Shaping a minibinder to an anti-sigma factor antagonist

The surface this binder covers is a mostly helical patch of greasy side chains, with positive charges around its rim. It belongs to an anti-sigma factor antagonist from Actinomycetota.

The target sequence: MSGAEATEFSVETIGSAHGAPVLAVHGQADLHTAPELRAAITNAIDGGAKGMVVDLSEATFIDSMTLGVLLGAVKRLRPTGGKVGIVCVDPHIRRIFEITLLDRVFSIHTDRAGALAVADGSA

The starting binder, 66 residues with two helices facing the target: PSIKELERRYMQEEIKLLIETLESIVKELERKLKNTREEYKEEEIENMKEVVKYNKKMIKKLKKMQ

Predicted complex (target, then binder):
């Protein structure tokens, strides 16, 4: 198939049973895929997550709907003191958080270890 | 209603939350920019202006989706 430019979106949930889950996002995150990311977040919270990591290392694009979903996670965890850690390595995606100043709202990290320290409450 | 319209309606809480957050950031920065006798360097002032401009464009687009 010659559609190599099409990036398949997915969310993989890792390590949800005993610590903050990591939601690993792959591909293009936009309006059409935002409900799937929201569902993954909702499932983690309904499963008892007190904090979480959203790992954007394999994301190729995010938009305002993705930002809104991430804010939703922050808002839903706030009453219990829960935190959302973001893993973001790609400078183009990182710039989106910087230019909006949403990097003051999210805890942005270059690896899962740093993000998990925040999400687990040990930062 | 179209599938895109249903997706937009489904995401209304997230749209509202993002607008509110961006508006709060813009309001804070505009207050700081009006108080120009403060300790802000020229680079900081230019960055605040850039953020305000970018966020206002995003807010305008998001409001059209409400």
């Amino acid at each position: 198939m010659s559609g190599a430019e099409a990036t398949e979106f997915s969310v993989e949930t890792i390590g949800s049973a005993h610590g903050a889950p990591v939601l690993a996002v792959h591909g293009q995150a936009d309006l059409h895929t935002a409900p799937e990311l929201r569902a993954a977040i909702t499932n983690a919270i309904d499963g008892g997550a007190k904090g979480m990591v959203v790992d954007l290392s394999e994301a190729t694009f995010i938009d305002s709907m993705t930002l809104g979903v991430l804010l939703g996670a922050v808002k839903r965890l706030r009453p219990t003191g829960g935190k959302v850690g973001i893993v973001c390595v790609d400078p183009h995606i990182r710039r989106i958080f910087e230019i909006t100043l949403l990097d003051r709202v999210f805890s942005i990290h270059t690896d899962r270890a740093g993000a998990l320290a925040v999400a687990d409450g040990s930062a | 209603p179209s599938i895109k319209e249903l997706e937009r309606r489904y995401m209304q809480e997230e749209i509202k939350l993002l607008i509110e957050t961006l508006e709060s950031i813009v309001k804070e920065l505009e207050r700081k920019l009006k108080n120009t006798r403060e300790e802000y360097k020229e680079e900081e002032i230019e960055n605040m202006k850039e953020v305000v401009k970018y966020n206002k464009k995003m807010i305008k687009k998001l409001k059209k989706m409400q």

Every structure here is computed, and every verdict on binding comes from a prediction about the interface, never from a measurement. Each mutant is made from the running best, initially the starting binder, and compared with it. Edits always name binder residues.

Is the prediction a gain, a loss or no change from Leu17Val?

Result: A large loss. Leu17, in the first helix, rests against the target's Leu71 and Lys75, which valine only grazes. The binder's Tyr10 also loses contacts. The shorter side chain probably lacks the reach this spot needs.

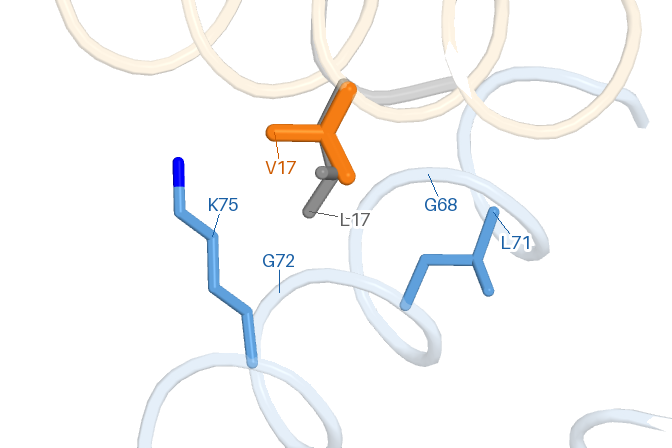
Leu17Val beside target Gly68, Leu71, Gly72 and Lys75, with the old side chain gray, the new one orange and the target's residues blue. Here and below, any dashes link polar atoms that lie close in one sampled model; the text goes by what most predictions agree on, which may be fewer bonds.

Does Ile25Ala compromise predicted binding?

Result: Yes, binding is compromised. Alanine still meets the target's Leu101, as isoleucine does, but presumably buries less of it. Contacts also reshuffle farther along the first helix, so the cause may not be purely local.

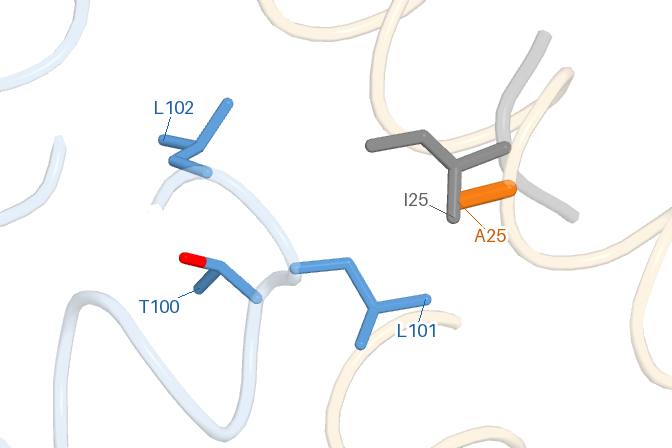
Ile25Ala with target Thr100, Leu101 and Leu102.

Can you tell me whether modelled binding gets worse or better with Met11Val?

Result: Most likely neither. Methionine lies against the target's Ala34 and Pro35, while valine just brushes its Arg38 and Met65. This end of the interface seems to tolerate looser packing.

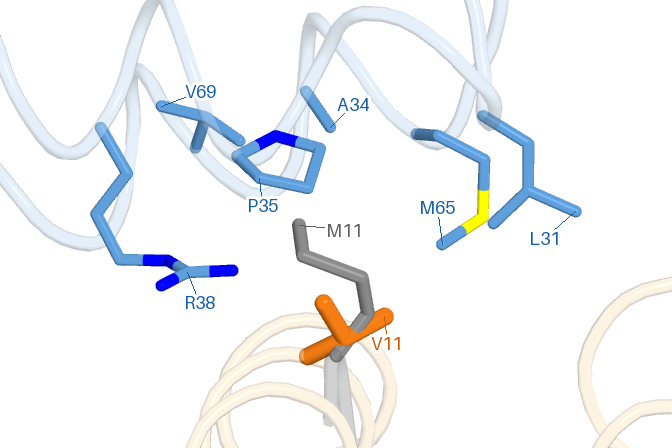
Met11Val with target Leu31, Ala34, Pro35, Arg38, Met65 and Val69.

Will Glu7Gly let the binder engage the target more strongly?

Result: No, about as strongly in the model. Glycine gives up a hydrogen bond to the target's His32 and hardly reaches its Leu31. An exposed bond at the edge may be worth little, since water competes for it.

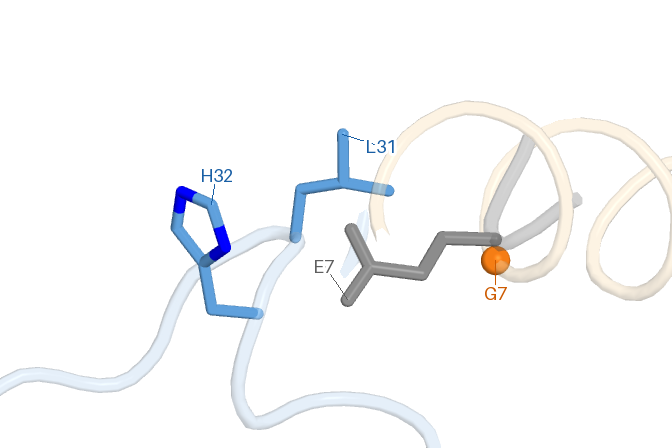
Glu7Gly with target Leu31 and His32.

Would you expect Leu29Gly to loosen the binder's hold?

Result: No, the predicted hold is essentially unchanged. The contact with the target's Leu101 disappears, perhaps harmlessly because the binder's Ile25 and Val51 also cover that residue.

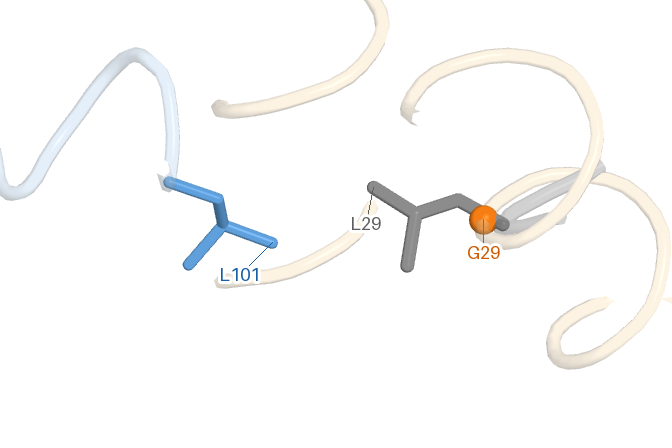
Leu29Gly with target Leu101.

If the Leu18Asn mutant were made, would it lose grip?

Result: Yes, its grip is predicted to loosen sharply. Leu18 nestles among the target's Ser64, Leu67 and Leu71, and with asparagine the binder cannot be placed reliably. Burying a polar amide against leucines is the likely cost.

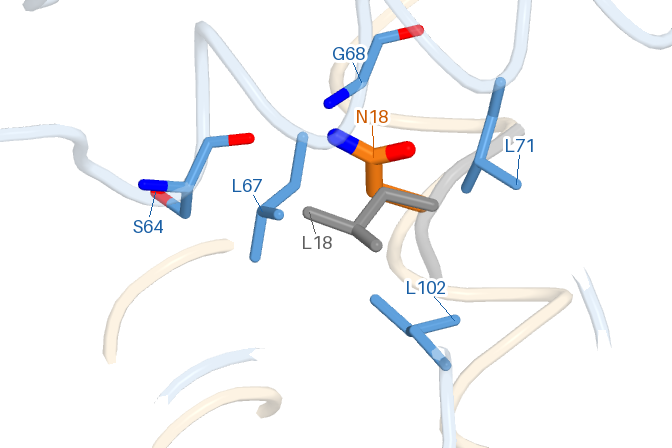
Leu18Asn laid onto the earlier design's pose, with target Ser64, Leu67, Gly68, Leu71 and Leu102.

Gain, loss or no change from Tyr54Phe with Asn55Ser?

Result: A large predicted loss. In the second helix, Tyr54 covers the target's Ile99 and Thr100, and Asn55 hydrogen-bonds to that threonine's backbone. The mutant has no dependable binding position. The missing hydroxyl, the shortened polar side chain or both could be responsible.

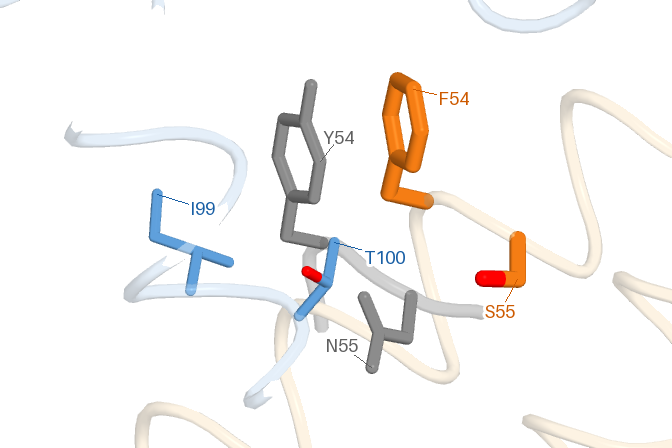
Tyr54Phe and Asn55Ser with target Ile99 and Thr100.

Do Glu13Asp and Leu17Ala together compromise binding?

Result: Yes, severely, by the prediction. Glu13's salt bridge to the target's Lys75 goes, as does Leu17's packing on the target's Leu71 and Lys75, and the binder shifts. This fits the earlier cost of shortening Leu17, though the two edits cannot be separated.

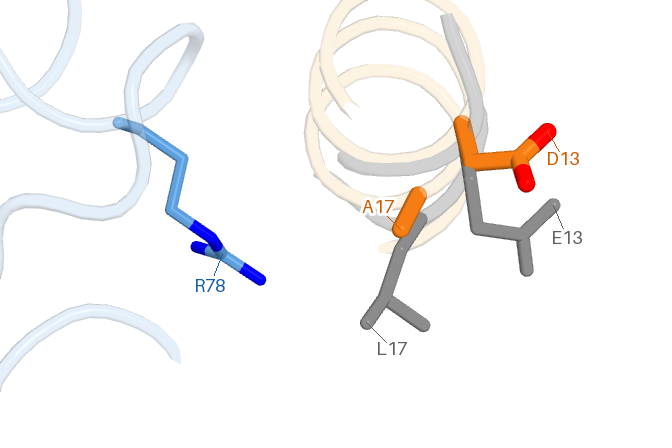
Glu13Asp and Leu17Ala with target Arg78, the old binder laid onto the new pose.

Does binding get worse or better with Lys4Ser and Met65Tyr?

Result: Most likely neither, the model says. Binder position 4 has no lasting contact either way. Tyrosine at binder position 65 meets the target's Leu31 and Met65 just as methionine does, suggesting room for a ring.

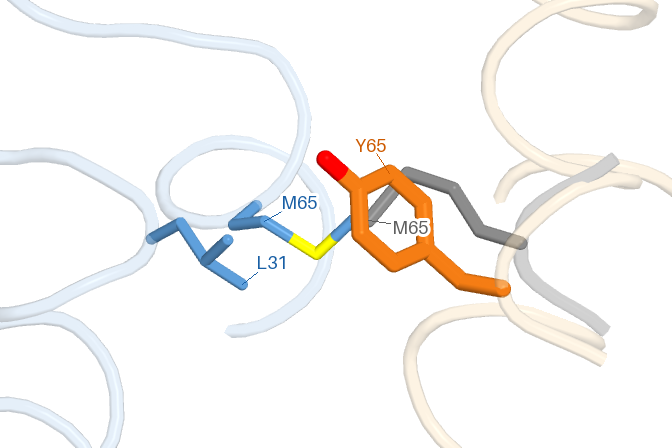
The binder's Met65Tyr with the target's Leu31 and Met65.

Will Val51Ser make the binder engage more strongly?

Result: Yes, more strongly, as computed. Valine leans on the target's Leu101, whereas serine hydrogen-bonds to the backbone of the target's Ile99. The binder's Met58 also gains contact with the target's Leu67. A small hydroxyl probably satisfies an available backbone group and may let the second helix settle closer. This mutant becomes the running best.

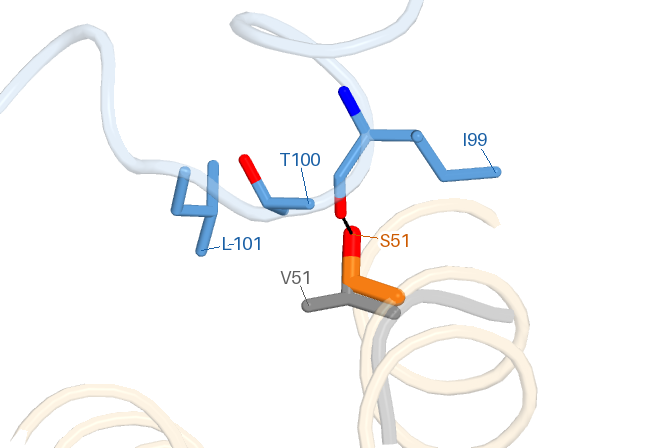
Val51Ser with target Ile99, Thr100 and Leu101.

Would you expect Glu14Arg to loosen the hold?

Result: Yes, the predicted hold loosens greatly. Glu14 forms a salt bridge with the target's Arg38 and lies over its Gly68 and Val69. With arginine, no convincing arrangement emerges, plausibly because a bulky positive side chain now faces another.

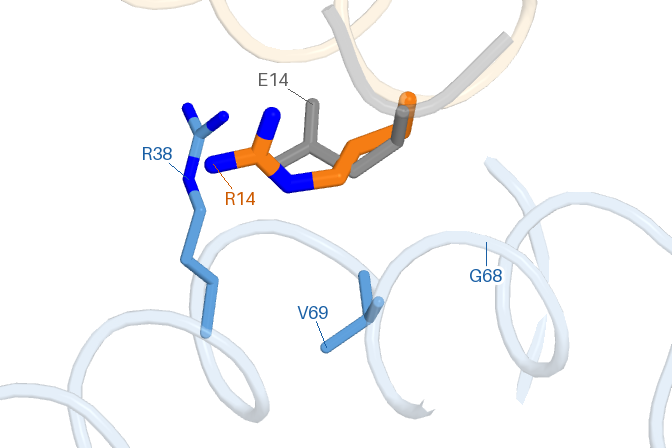
Glu14Arg laid onto the earlier design's pose, with target Arg38, Gly68 and Val69.

Would a mutant with Ile3Phe and Leu29Val lose grip?

Result: No, its modelled grip stays about the same. Phenylalanine skims the target's His32, where isoleucine has no stable contact, and valine keeps only a faint touch on the target's Leu101. Binder position 29 again looks forgiving.

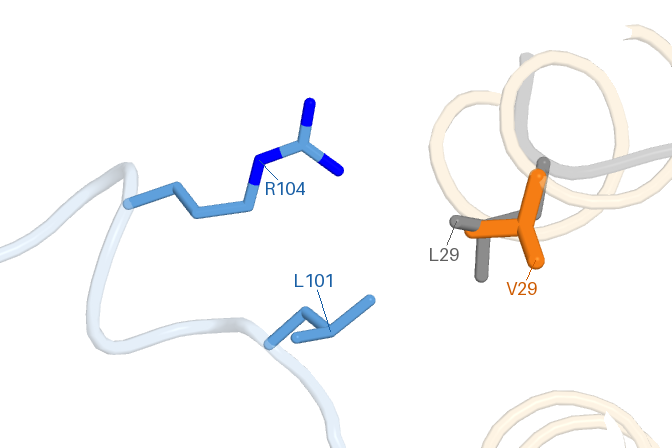
Leu29Val with target Leu101 and Arg104.

Gain, loss or no change from Leu22Lys?

Result: A large computed loss. Leu22 sits against the target's Leu102, and with lysine the binder's placement becomes uncertain. The likely trouble is a charge forced into a greasy spot, away from water.

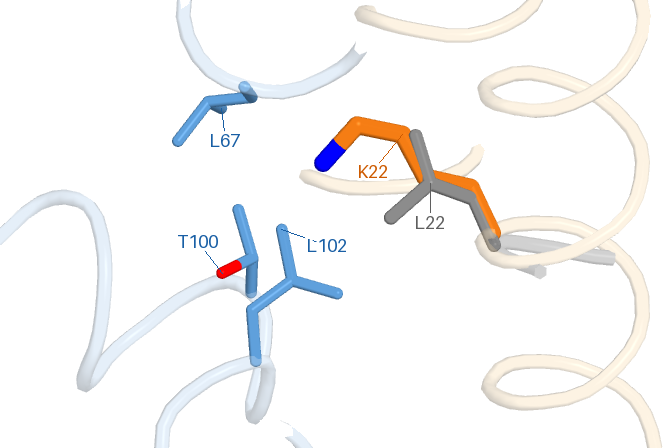
Leu22Lys laid onto the earlier design's pose, with target Leu67, Thr100 and Leu102.

Do Tyr54Val and Met58Gln compromise binding?

Result: Yes, predicted binding suffers heavily. Valine keeps the target's Ile99 but loses its Thr100. Glutamine trades methionine's packing on the target's Ser64 and Leu67 for a hydrogen bond to that serine. The binder's Glu50 also loses its salt bridge to the target's Arg95. The new bond apparently cannot repay these combined losses.

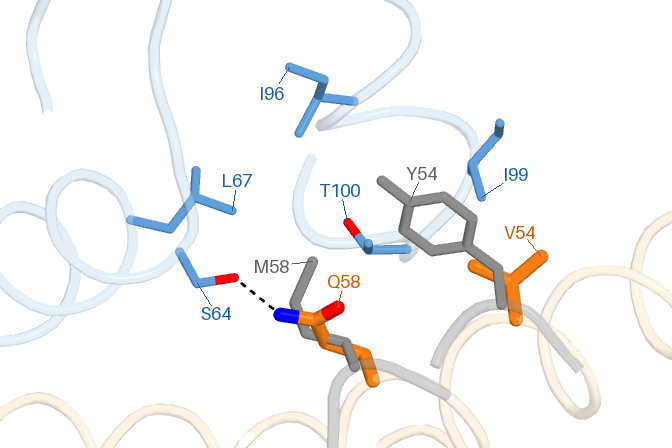
Tyr54Val and Met58Gln with target Ser64, Leu67, Ile96, Ile99 and Thr100.

Does binding get worse or better with Ile3Phe alone?

Result: Most likely neither, by the computation. Neither side chain keeps contact with the target, so this position near the binder's tip seems to lie outside the interface.

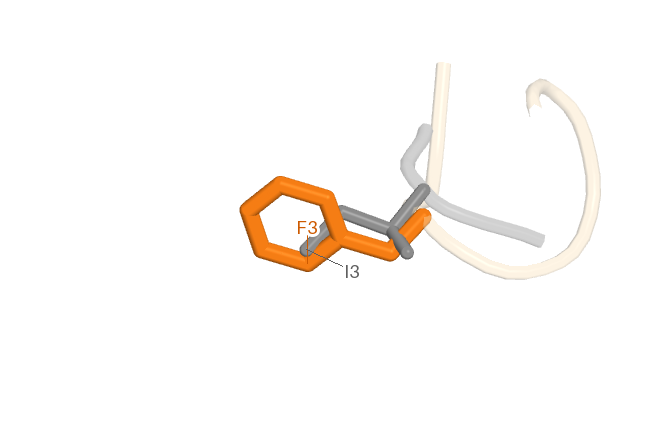
Ile3Phe, with no target residue close enough to draw.

Will Glu14Val with Leu62Val let the binder engage more strongly?

Result: No, far less strongly in the model. Val14 still covers the target's Gly68 and Val69 but loses its Arg38, salt bridge included. Binder position 62 makes only glancing contact either way, while the binder's Leu18 and Leu22 lose packing. The missing charge is a reasonable suspect, though it is not isolated here.

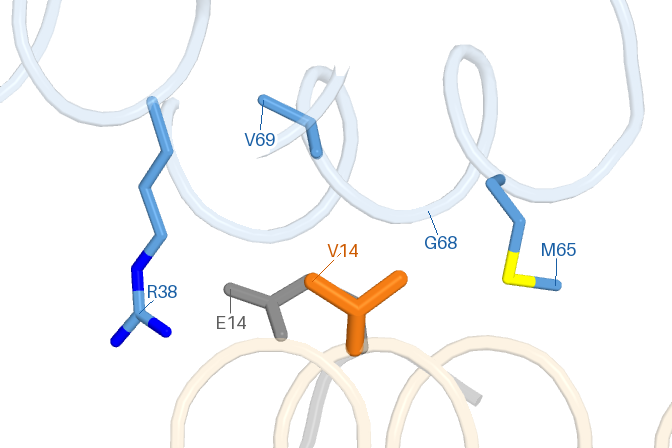
Glu14Val with target Arg38, Met65, Gly68 and Val69.

Would you expect Glu7Lys with Tyr54Arg to loosen the hold?

Result: Yes, the predicted hold is much looser, and no trustworthy placement is found. Glu7 has no regular contact in the running best, whereas Tyr54 covers the target's Ile99 and Thr100. Putting a charge on that patch is the likelier culprit, although both edits make the binder more positive.

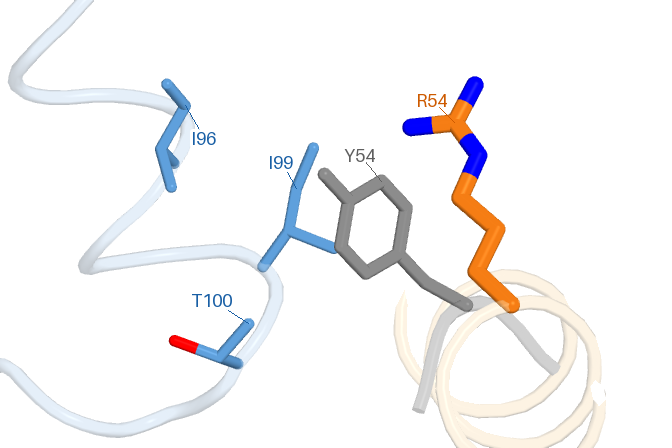
Tyr54Arg with target Ile96, Ile99 and Thr100.

Would a mutant with Tyr10Asp and Lys41Thr lose grip?

Result: No, its grip is predicted to tighten. Aspartate stays against the target's Arg38, without the backbone hydrogen bond that Tyr10 makes, and binder position 41, in a loop, remains clear of the target. The contacts don't explain the gain. Both edits make the binder more negative, which may suit the positive rim. This mutant becomes the running best, carrying both edits along with Val51Ser.

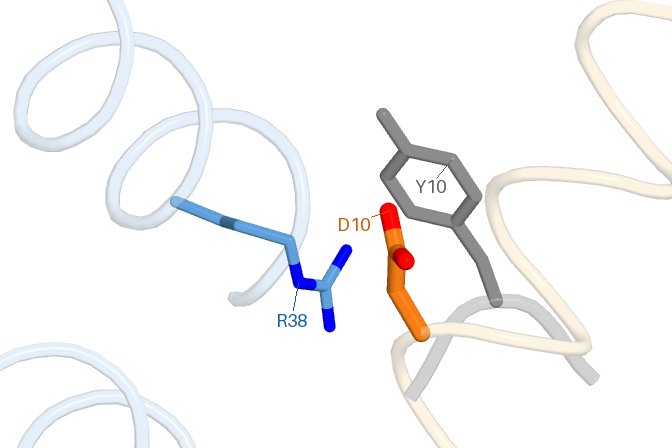
Tyr10Asp with target Arg38, the old binder laid onto the new pose.

Gain, loss or no change from Ile15Lys with Leu17Phe?

Result: No real change is predicted, and the running best stays. Lysine gives up most of isoleucine's contact with the target's Met65, while phenylalanine keeps leucine's packing on the target's Leu71 and Lys75. Binder position 17 seems to accept a larger hydrophobic side chain, unless the edits offset each other.

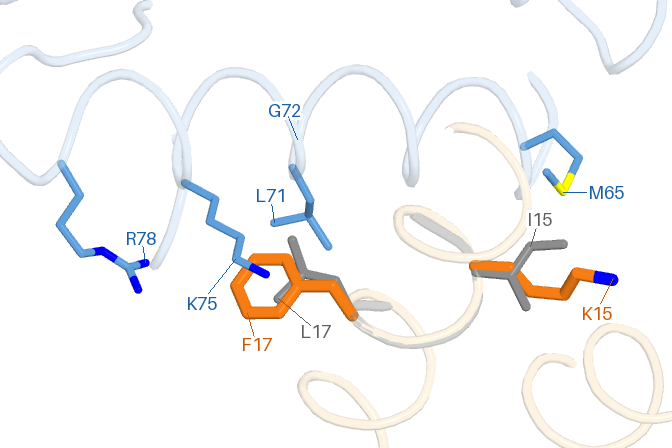
Ile15Lys and Leu17Phe with target Met65, Leu71, Gly72, Lys75 and Arg78.

The best design overall carries Tyr10Asp, Lys41Thr and Val51Ser. It is predicted to bind better than the start, and its interface is modelled with confidence.

Its sequence: PSIKELERRDMQEEIKLLIETLESIVKELERKLKNTREEYTEEEIENMKESVKYNKKMIKKLKKMQ

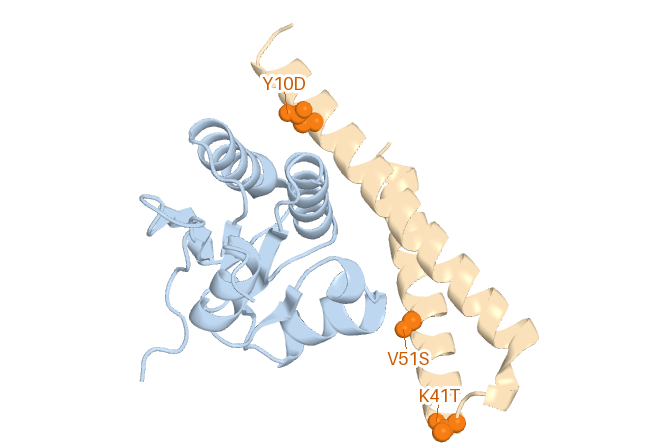
The final complex, target pale blue and binder pale orange, with side chains that differ from the start as orange spheres.

What, then, does this target want? On the binder's first helix, the predictions favor substantial hydrophobic side chains at 17, 18, 22 and 25, covering the target's Leu67, Leu71, Leu101 and Leu102, and glutamate at 14, facing the target's Arg38. On the second helix, they favor serine at 51, bonding to the target's backbone at Ile99. They also favor keeping the binder's Tyr54, Asn55 and Met58, and adopting Asp10 with Thr41, though that evidence comes only from paired edits. Binder positions 3, 4, 7, 11, 15, 29 and 65 appear more tolerant. The predictions argue against shrinking 17 or 25, placing polar or charged groups at 18 or 22, and setting a positive charge at 14 against the target's arginine.